# Editing a minibinder against a RiboL-PSP-HEPN domain protein

The target is a bacterial RiboL-PSP-HEPN domain-containing protein.

Target sequence: MDCNIENNSVSYDLTICDDELQKIALIIGKVGKMDHSVPYLTRYSIIKTCGAIEHGFKTLISDYALDAQSEQLKNFVEKKFRNSSMNPSYTNICDGLKSFDKKWCQTFKNKVNSLPEKEKILDSLESLNNARNSFAHGGIPSTSFDDVRVYFYDSLKILKLLEESITEE

Starting binder: SEIEEELEEILEYLDELIEEMEDELDETDDEDEIQFLKAAISQLASSYEKVYDEYIKEKKKRKKK

The two are predicted to dock like this:
């Protein structure tokens, strides 16, 4: 997978996530979409993809904000921002950007508003977050595995715009 | 063979996934998560056996040749 993310750590983590999705697709192809394991594989995929997007956006923001900063400030930001639990919703991404620089947030919103297929891409990000949040205890996920892959790739487009917003001047 | 190699890759990843879920099972106190993980491990083990049976059949084809 080529996600076009320039941050090496984030690009690596997203590639690992995509590699796992490809392996899960191979399993489903062998056992069949109606196999009893498929709902569990799909739920695992939702957790992994949503977590990868969350870690990605927090790492993109904190890496740039902390470049050449003191170790003490790095430790504080890691504890308060990077290690905090924050679903990667559009609102939370914007709030994360704003907490560092309002200009970053405005640039990001402008880039998102200019996206081709903006509504589809934002719906995918929301659907991924809703799927992650809606796990019934012991329940079968309502989202298909093929949907999870679509949501992941659309969410990567948001991460790319976020990176551009932080690194652009 | 390419088919045999693909089946080996699937089996290896299923083992890795089951191991990860077993580690999560050891770490959680949430009863609903415990029930989910136990069911998931059981179903993935069943899938492993299905793929393993296909892998053995594929190996027998190569041995005959």
């Amino acid at each position: 997978m080529d996600c076009n993310i320039e941050n090496n750590s984030v690009s690596y983590d997203l590639t690992i996530c995509d590699d796992e999705l490809q392996k899960i697709a191979l399993i489903i192809g062998k056992v069949g979409k109606m196999d009893h394991s498929v709902p569990y594989l799909t739920r695992y995929s939702i957790i992994k993809t949503c977590g990868a997007i969350e870690h990605g956006f927090k790492t993109l923001i904190s890496d740039y904000a902390l470049d050449a900063q003191s170790e003490q400030l790095k430790n504080f930001v890691e504890k308060k921002f990077r290690n905090s639990s924050m679903n990667p919703s559009y609102t939370n991404i914007c709030d994360g950007l704003k907490s560092f620089d309002k200009k970053w947030c405005q640039t990001f919103k402008n880039k998102v508003n200019s996206l081709p297929e903006k509504e589809k891409i934002l719906d995918s990000l929301e659907s991924l977050n809703n799927a992650r949040n809606s796990f019934a205890h012991g329940g079968i996920p309502s989202t298909s595995f093929d949907d999870v892959r679509v949501y992941f790739y659309d969410s990567l487009k948001i991460l790319k715009l976020l990176e551009e917003s932080i690194t652009e001047e | 063979s390419e088919i045999e190699e693909e089946l080996e890759e699937i089996l290896e990843y299923l083992d890795e996934l089951i191991e990860e879920m077993e580690d999560e099972l050891d770490e959680t106190d949430d009863e609903d998560e415990i029930q989910f993980l136990k069911a998931a491990i059981s179903q993935l083990a069943s899938s492993y056996e299905k793929v393993y049976d296909e892998y053995i059949k594929e190996k027998k084809k190569r041995k005959k040749k």

All structures and binding effects here are computed estimates, still to be confirmed by experiment.

## Leu14→His + Ala39→Glu + Leu44→Met + Ser47→Tyr

In the starting binder, our first reference, Leu14, Ala39 and Leu44 rest against target Ile27, Tyr40 and Leu41 respectively, while Ser47 hydrogen-bonds to target Asp35 and Ser37. The candidate ranks lower. His14, Glu39 and Met44 keep those partners, but Tyr47 finds no stable contact and the binder shifts. Losing serine's hydrogen bonds may matter, though the edits cannot be separated.

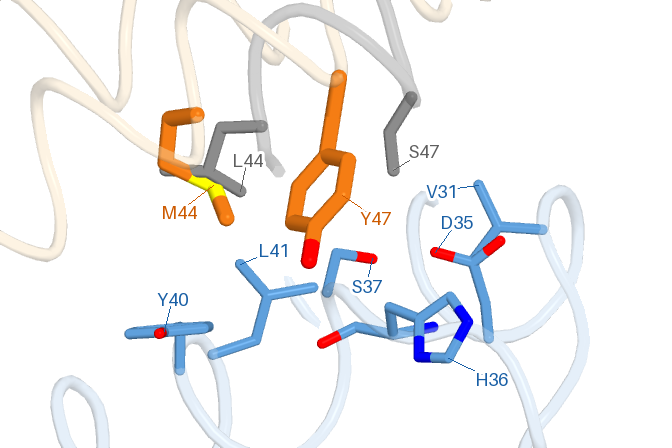
Ser47→Tyr and Leu44→Met near target Asp35, Ser37 and Leu41, with old side chains gray, new ones orange and target residues blue. Only one of the repeated predictions is pictured each time, with dashes for its possible hydrogen bonds; only those that persist from model to model count as bonds in the text.

## Ala40→Ile

Binder Ala40, in the second helix, sits against target Tyr40. With isoleucine, the modelled interface deteriorates sharply. The new side chain also reaches target Leu41, but its branched bulk probably crowds a closely fitting spot.

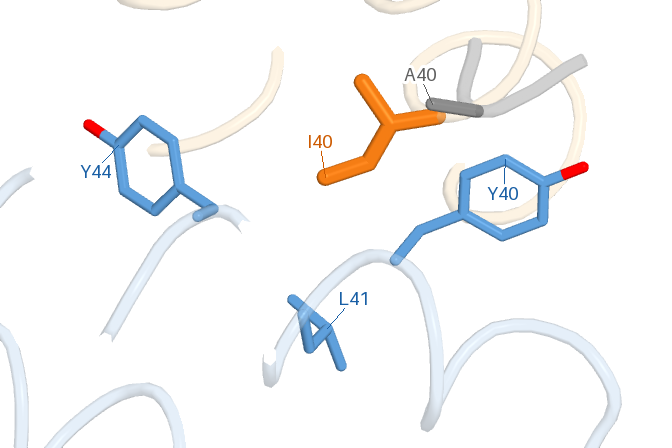
Ala40→Ile beside target Tyr40, Leu41 and Tyr44.

## Phe36→Ser

Binder Phe36 lies against target Tyr40 and Arg43. Serine is predicted to be harmless. It gives up that packing and hydrogen-bonds to Arg43, which may compensate. With no gain, the reference stays.

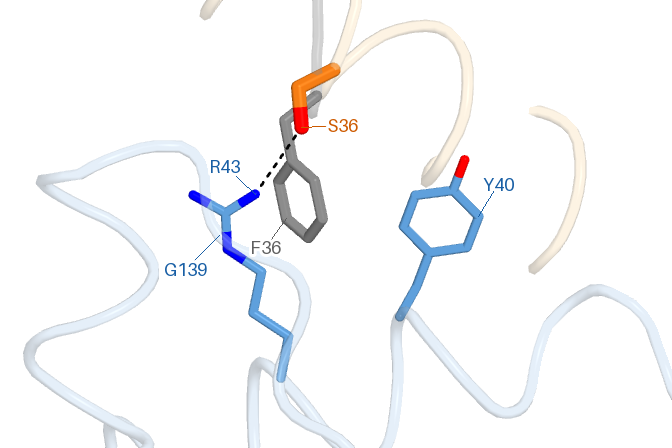
Phe36→Ser near target Tyr40 and Arg43.

## Phe36→Leu

The same binder ring, on target Tyr40 and Arg43, now becomes leucine. This candidate ranks lower. Leu36 keeps both partners, while binder Glu20 loses its hydrogen bond to target Tyr44. The local contacts do not explain why leucine fares worse than serine.

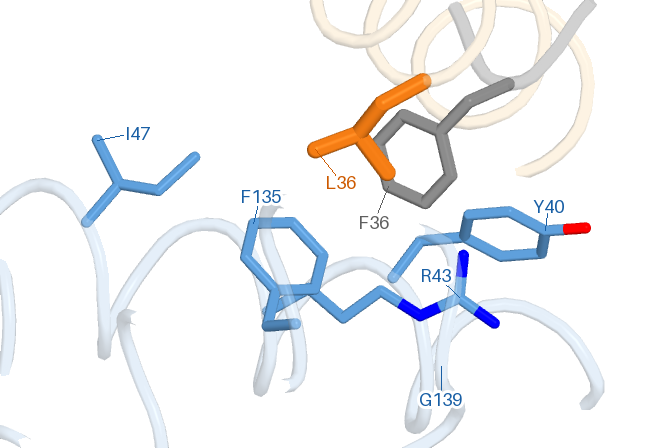
Phe36→Leu with target Tyr40, Arg43 and Ile47.

## Met21→Ile

Met21, in the binder's first helix, touches target Tyr44. The ranking holds about level, leaving the reference in place. Ile21 has no lasting target contact, so methionine's contribution seems modest.

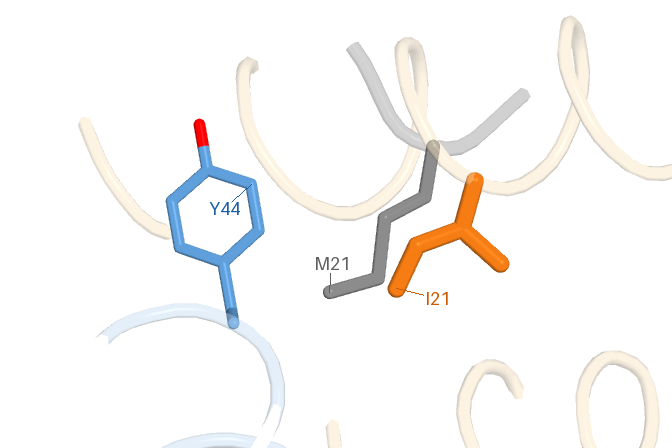
Met21→Ile next to target Tyr44.

## Ile10→Ala

Binder Ile10 spans target Leu26, Ile27 and Lys30. Trimming it is predicted to be harmless, and the reference is unchanged. Ala10 reaches only Leu26, suggesting that this patch does not need a large side chain here.

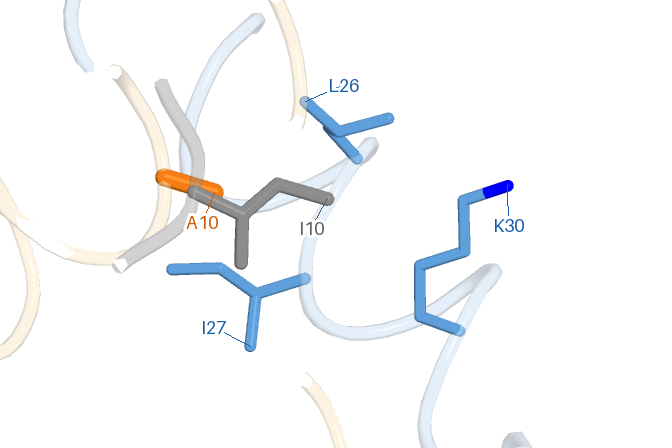
Ile10→Ala facing target Leu26, Ile27 and Lys30.

## Leu44→Lys

Binder Leu44 makes a hydrophobic contact with target Leu41. Lysine is predicted to be harmful. It still meets Leu41, but binder Glu20 lets go of target Tyr44. A charged group is probably costly in these nonpolar surroundings.

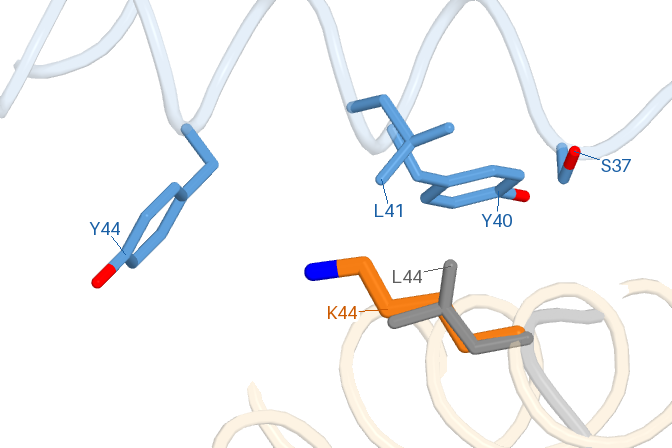
Leu44→Lys among target Ser37, Tyr40, Leu41 and Tyr44.

## Arg62→Asn

Arg62, near the binder's C-terminus, has no persistent contact with the target. The candidate ranks higher and becomes the reference. Asn62 also stays clear of the target. A distant hydrogen bond appears between binder Tyr13 and target Glu20, but nothing at the edited site accounts for the gain.

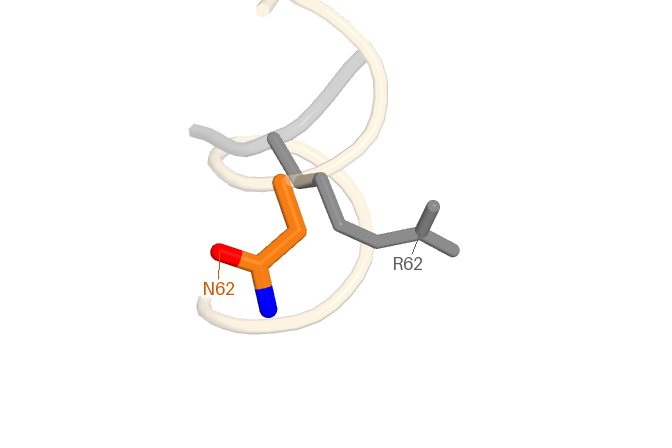
Arg62→Asn, with no target residue near enough to draw.

## Ala40→Ser

This edit adds a hydroxyl to binder Ala40, where it meets target Tyr40. The candidate ranks far lower. Ser40 keeps the contact, but may bury its polar group without a partner. Taken with isoleucine, this suggests that the position must be both small and nonpolar.

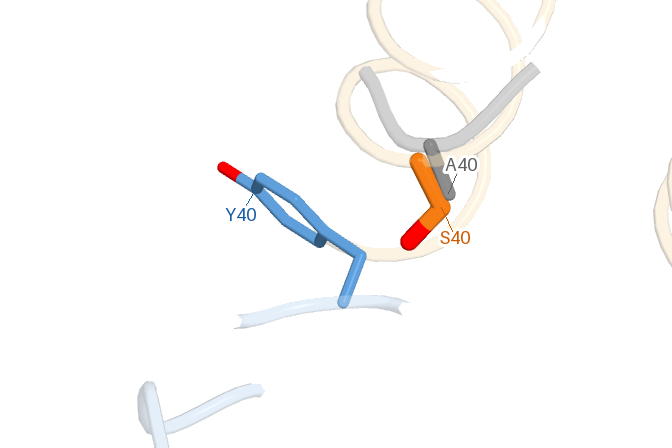
Ala40→Ser against target Tyr40.

## Leu44→Ile

Binder Leu44, beside target Leu41, is swapped for its isomer. The modelled interface is about as good, and the reference stands. Ile44 keeps the contact, as might be expected from its similar size and hydrophobicity.

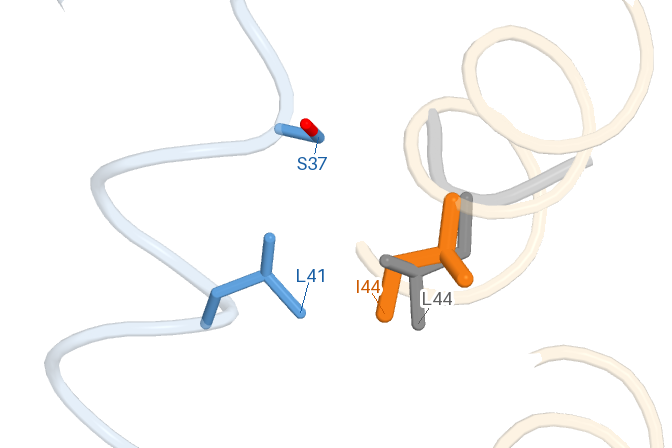
Leu44→Ile near target Ser37 and Leu41.

## Ala39→Leu

Binder Ala39 also borders target Tyr40. Leucine here ranks lower. It gains no new partner, and binder Tyr13 loses its hydrogen bond to target Glu20. The contacts offer no clear link between the edit and that distant change.

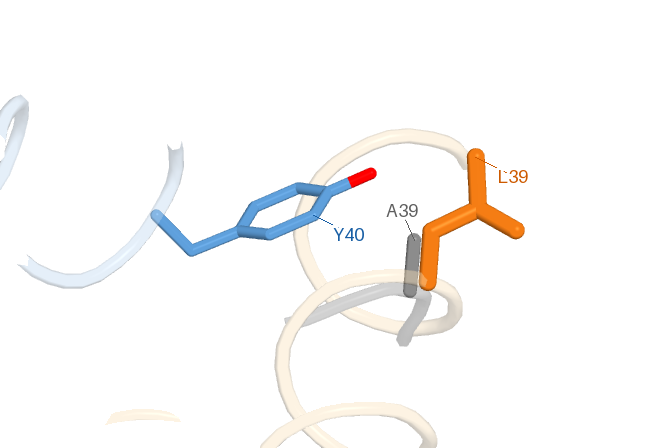
Ala39→Leu alongside target Tyr40.

## Leu44→Phe

An aromatic ring replaces binder Leu44 opposite target Leu41. The modelled interface improves, making this the new reference. Phe44 touches target Tyr40 as well as Leu41. It likely fills the hydrophobic space more fully than leucine or isoleucine, without lysine's charge.

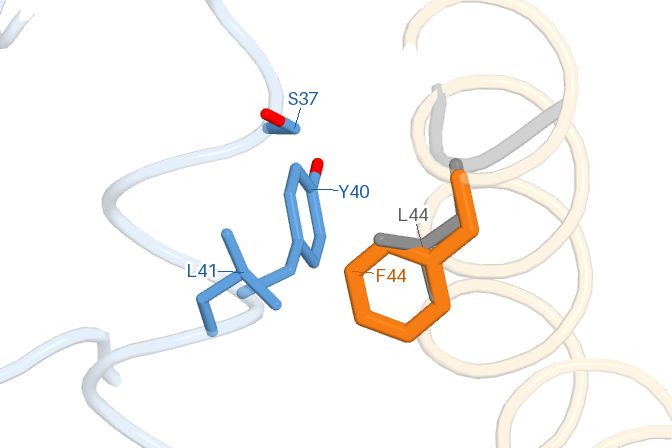
Leu44→Phe beside target Ser37, Tyr40 and Leu41.

## Glu6→Tyr + Tyr13→Asp + Glu19→Asp + Gln43→Asn

Binder Glu6 touches target Leu26, and Glu19 has no regular partner. Binder Tyr13 covers target Glu20, Lys23, Ile24 and Ile27, while Gln43 meets target His36, Ser37 and Tyr40. Together the edits are predicted to be very harmful. The binder adopts a different pose, with Asp13 at target Tyr44 and Lys48, close to the like-charged target Glu20, and Asn43 at target Phe135. Losing Tyr13's broad packing is a plausible but unisolated cause.

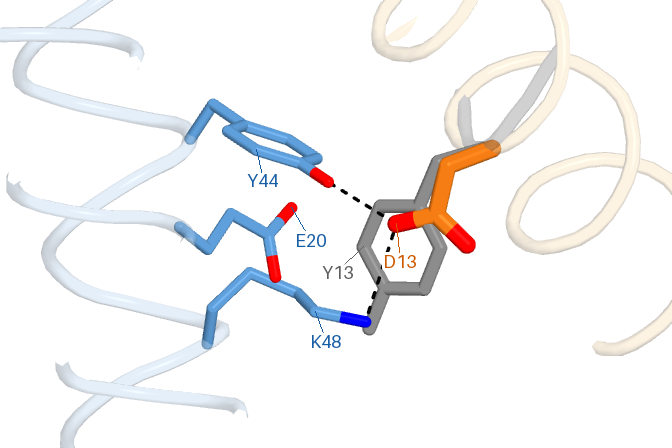
Tyr13→Asp with target Glu20, Tyr44 and Lys48, the old binder laid onto the new pose.

## Leu7→Arg + Glu9→Lys + Tyr13→Pro + Gln43→Phe

Binder Leu7 contacts target Lys30, and Glu9 contacts target Lys23. Binder Tyr13 lies across the target's Glu20–Ile27 stretch, and Gln43 by target His36, Ser37 and Tyr40. The ranking falls steeply. In a shifted pose, Arg7 and Pro13 have no stable partners, Lys9 only grazes Lys30, and Phe43 keeps glutamine's neighbors. Proline may distort the helix, and the added positive charges may be repelled by the target's lysines.

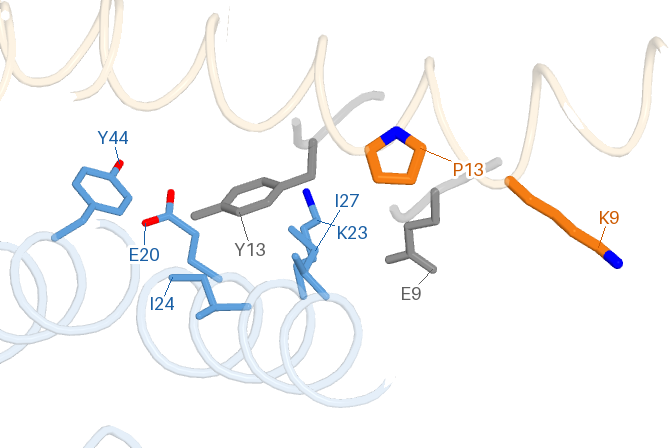
Tyr13→Pro and Glu9→Lys near target Glu20, Lys23, Ile24 and Ile27.

## Glu9→Arg + Leu17→Ile + Ala40→Leu + Phe44→Tyr

Binder Glu9, Leu17 and Ala40 meet target Lys23, Tyr44 and Tyr40 respectively, and Phe44 meets target Tyr40 and Leu41. The modelled interface deteriorates greatly. The binder docks differently: Arg9 is unengaged, Ile17 and Tyr44 move to target Ser37, and Leu40 to target Val31. Crowding at position 40 would fit the earlier edits there, although the others may contribute.

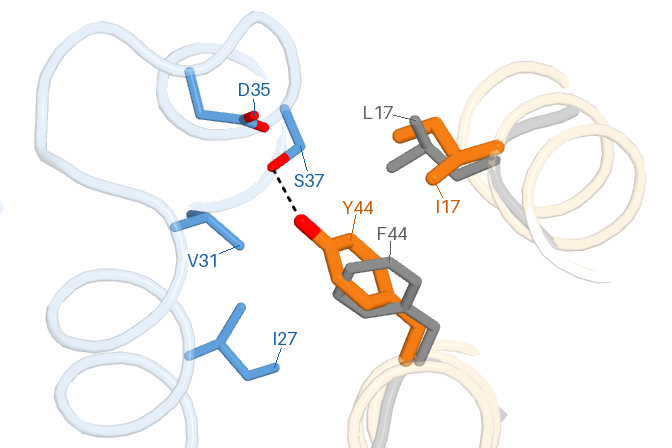
Phe44→Tyr and Leu17→Ile near target Ile27, Val31 and Ser37, the old binder laid onto the new pose.

## Glu6→Tyr + Leu14→Ala + Glu24→Asp + Gln43→Asn

Binder Glu6 and Leu14 touch target Leu26 and Ile27 respectively. Binder Glu24 has no steady partner, and Gln43 lies against target His36, Ser37 and Tyr40. The combination is predicted to be helpful and becomes the reference.

Tyr6 now leans on target Lys30, while Ala14 only brushes Ile27. Asp24 hydrogen-bonds to target Tyr44 and forms a salt bridge with target Lys48. Asn43 stays against His36 and Tyr40, adding a backbone hydrogen bond with His36. The shorter polar side chains may be better placed, but no edit can be credited alone. Tyr6 and Asn43 also appeared in the Tyr13→Asp candidate, so they are not unfavorable in every setting.

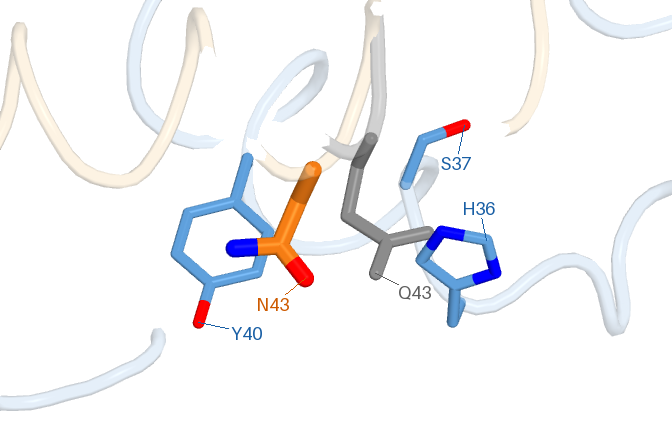
Gln43→Asn with target His36, Ser37 and Tyr40.

## Ala39→Leu

Binder Ala39 still adjoins target Tyr40 in the updated reference. This time leucine is predicted to be harmless, though it is not carried forward. It again touches only Tyr40, so its earlier penalty apparently depends on the surrounding design.

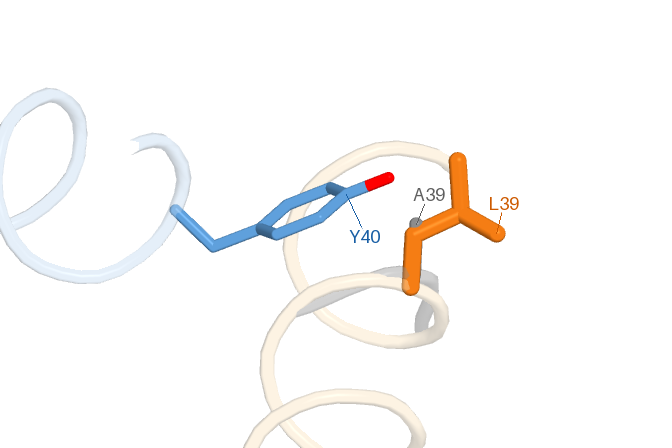
Ala39→Leu in the updated reference, beside target Tyr40.

## Asp24→Pro

Binder Asp24 links the first helix to target Tyr44 and Lys48. The candidate ranks far lower. No reliable pose emerges, so its contacts cannot be read. Proline removes the carboxylate and may also disrupt the helix, so the drop cannot be assigned to the salt bridge alone.

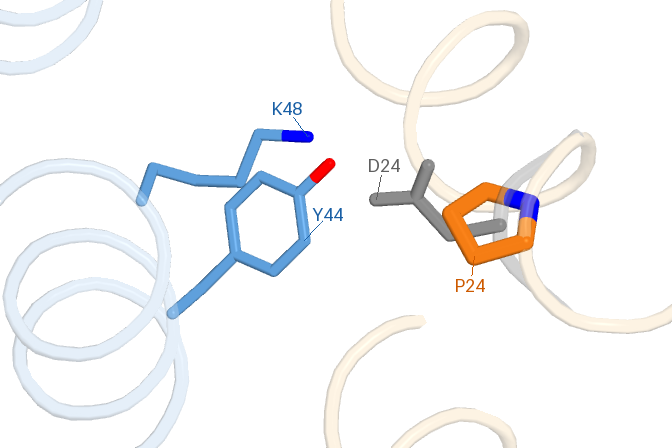
Asp24→Pro near target Tyr44 and Lys48, the variant laid onto the earlier design's pose.

## The final design

The best design carries Glu6→Tyr + Leu14→Ala + Glu24→Asp + Gln43→Asn + Leu44→Phe + Arg62→Asn. It ranks far above the start, and its interface is predicted with confidence.

Final binder: SEIEEYLEEILEYADELIEEMEDDLDETDDEDEIQFLKAAISNFASSYEKVYDEYIKEKKKNKKK

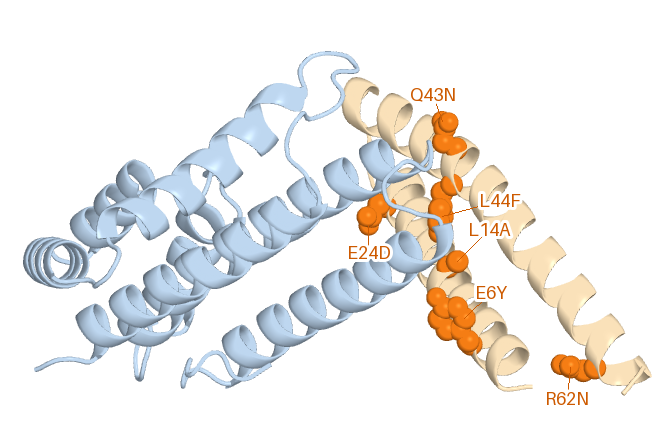
The final complex, with the target pale blue, the binder pale orange and side chains that differ from the start as orange spheres.

## What the predictions favor

The clearest preferences lie on the binder's second helix. Position 40 favors a small, nonpolar alanine against target Tyr40. Position 44 favors a hydrophobic side chain, with phenylalanine the best tried, finally resting on target Ile27, Ser37 and Leu41. Nearby, small polar residues at binder positions 43, 46 and 47 hydrogen-bond around target Asp35, His36 and Ser37, though none is tested alone.

On the first helix, the favored design keeps Tyr13 across target Lys23, Leu26 and Ile27, and Leu17 against target Ile24 and Tyr44. Acidic residues meet the target's lysines: binder Glu16 pairs with Lys23, Glu20 and Asp24 with Lys48, and the second helix's Glu54 with Lys30. Binder positions 10 and 21 tolerate the edits tried, while 36 depends on the replacement and 39 on context.

The predictions argue against bulk or polarity at position 40, lysine at 44 and proline in the contacting part of the first helix. More tentatively, since the evidence comes from combined edits, they discourage replacing Tyr13 or Ser47 and placing positive charges opposite the target's lysines.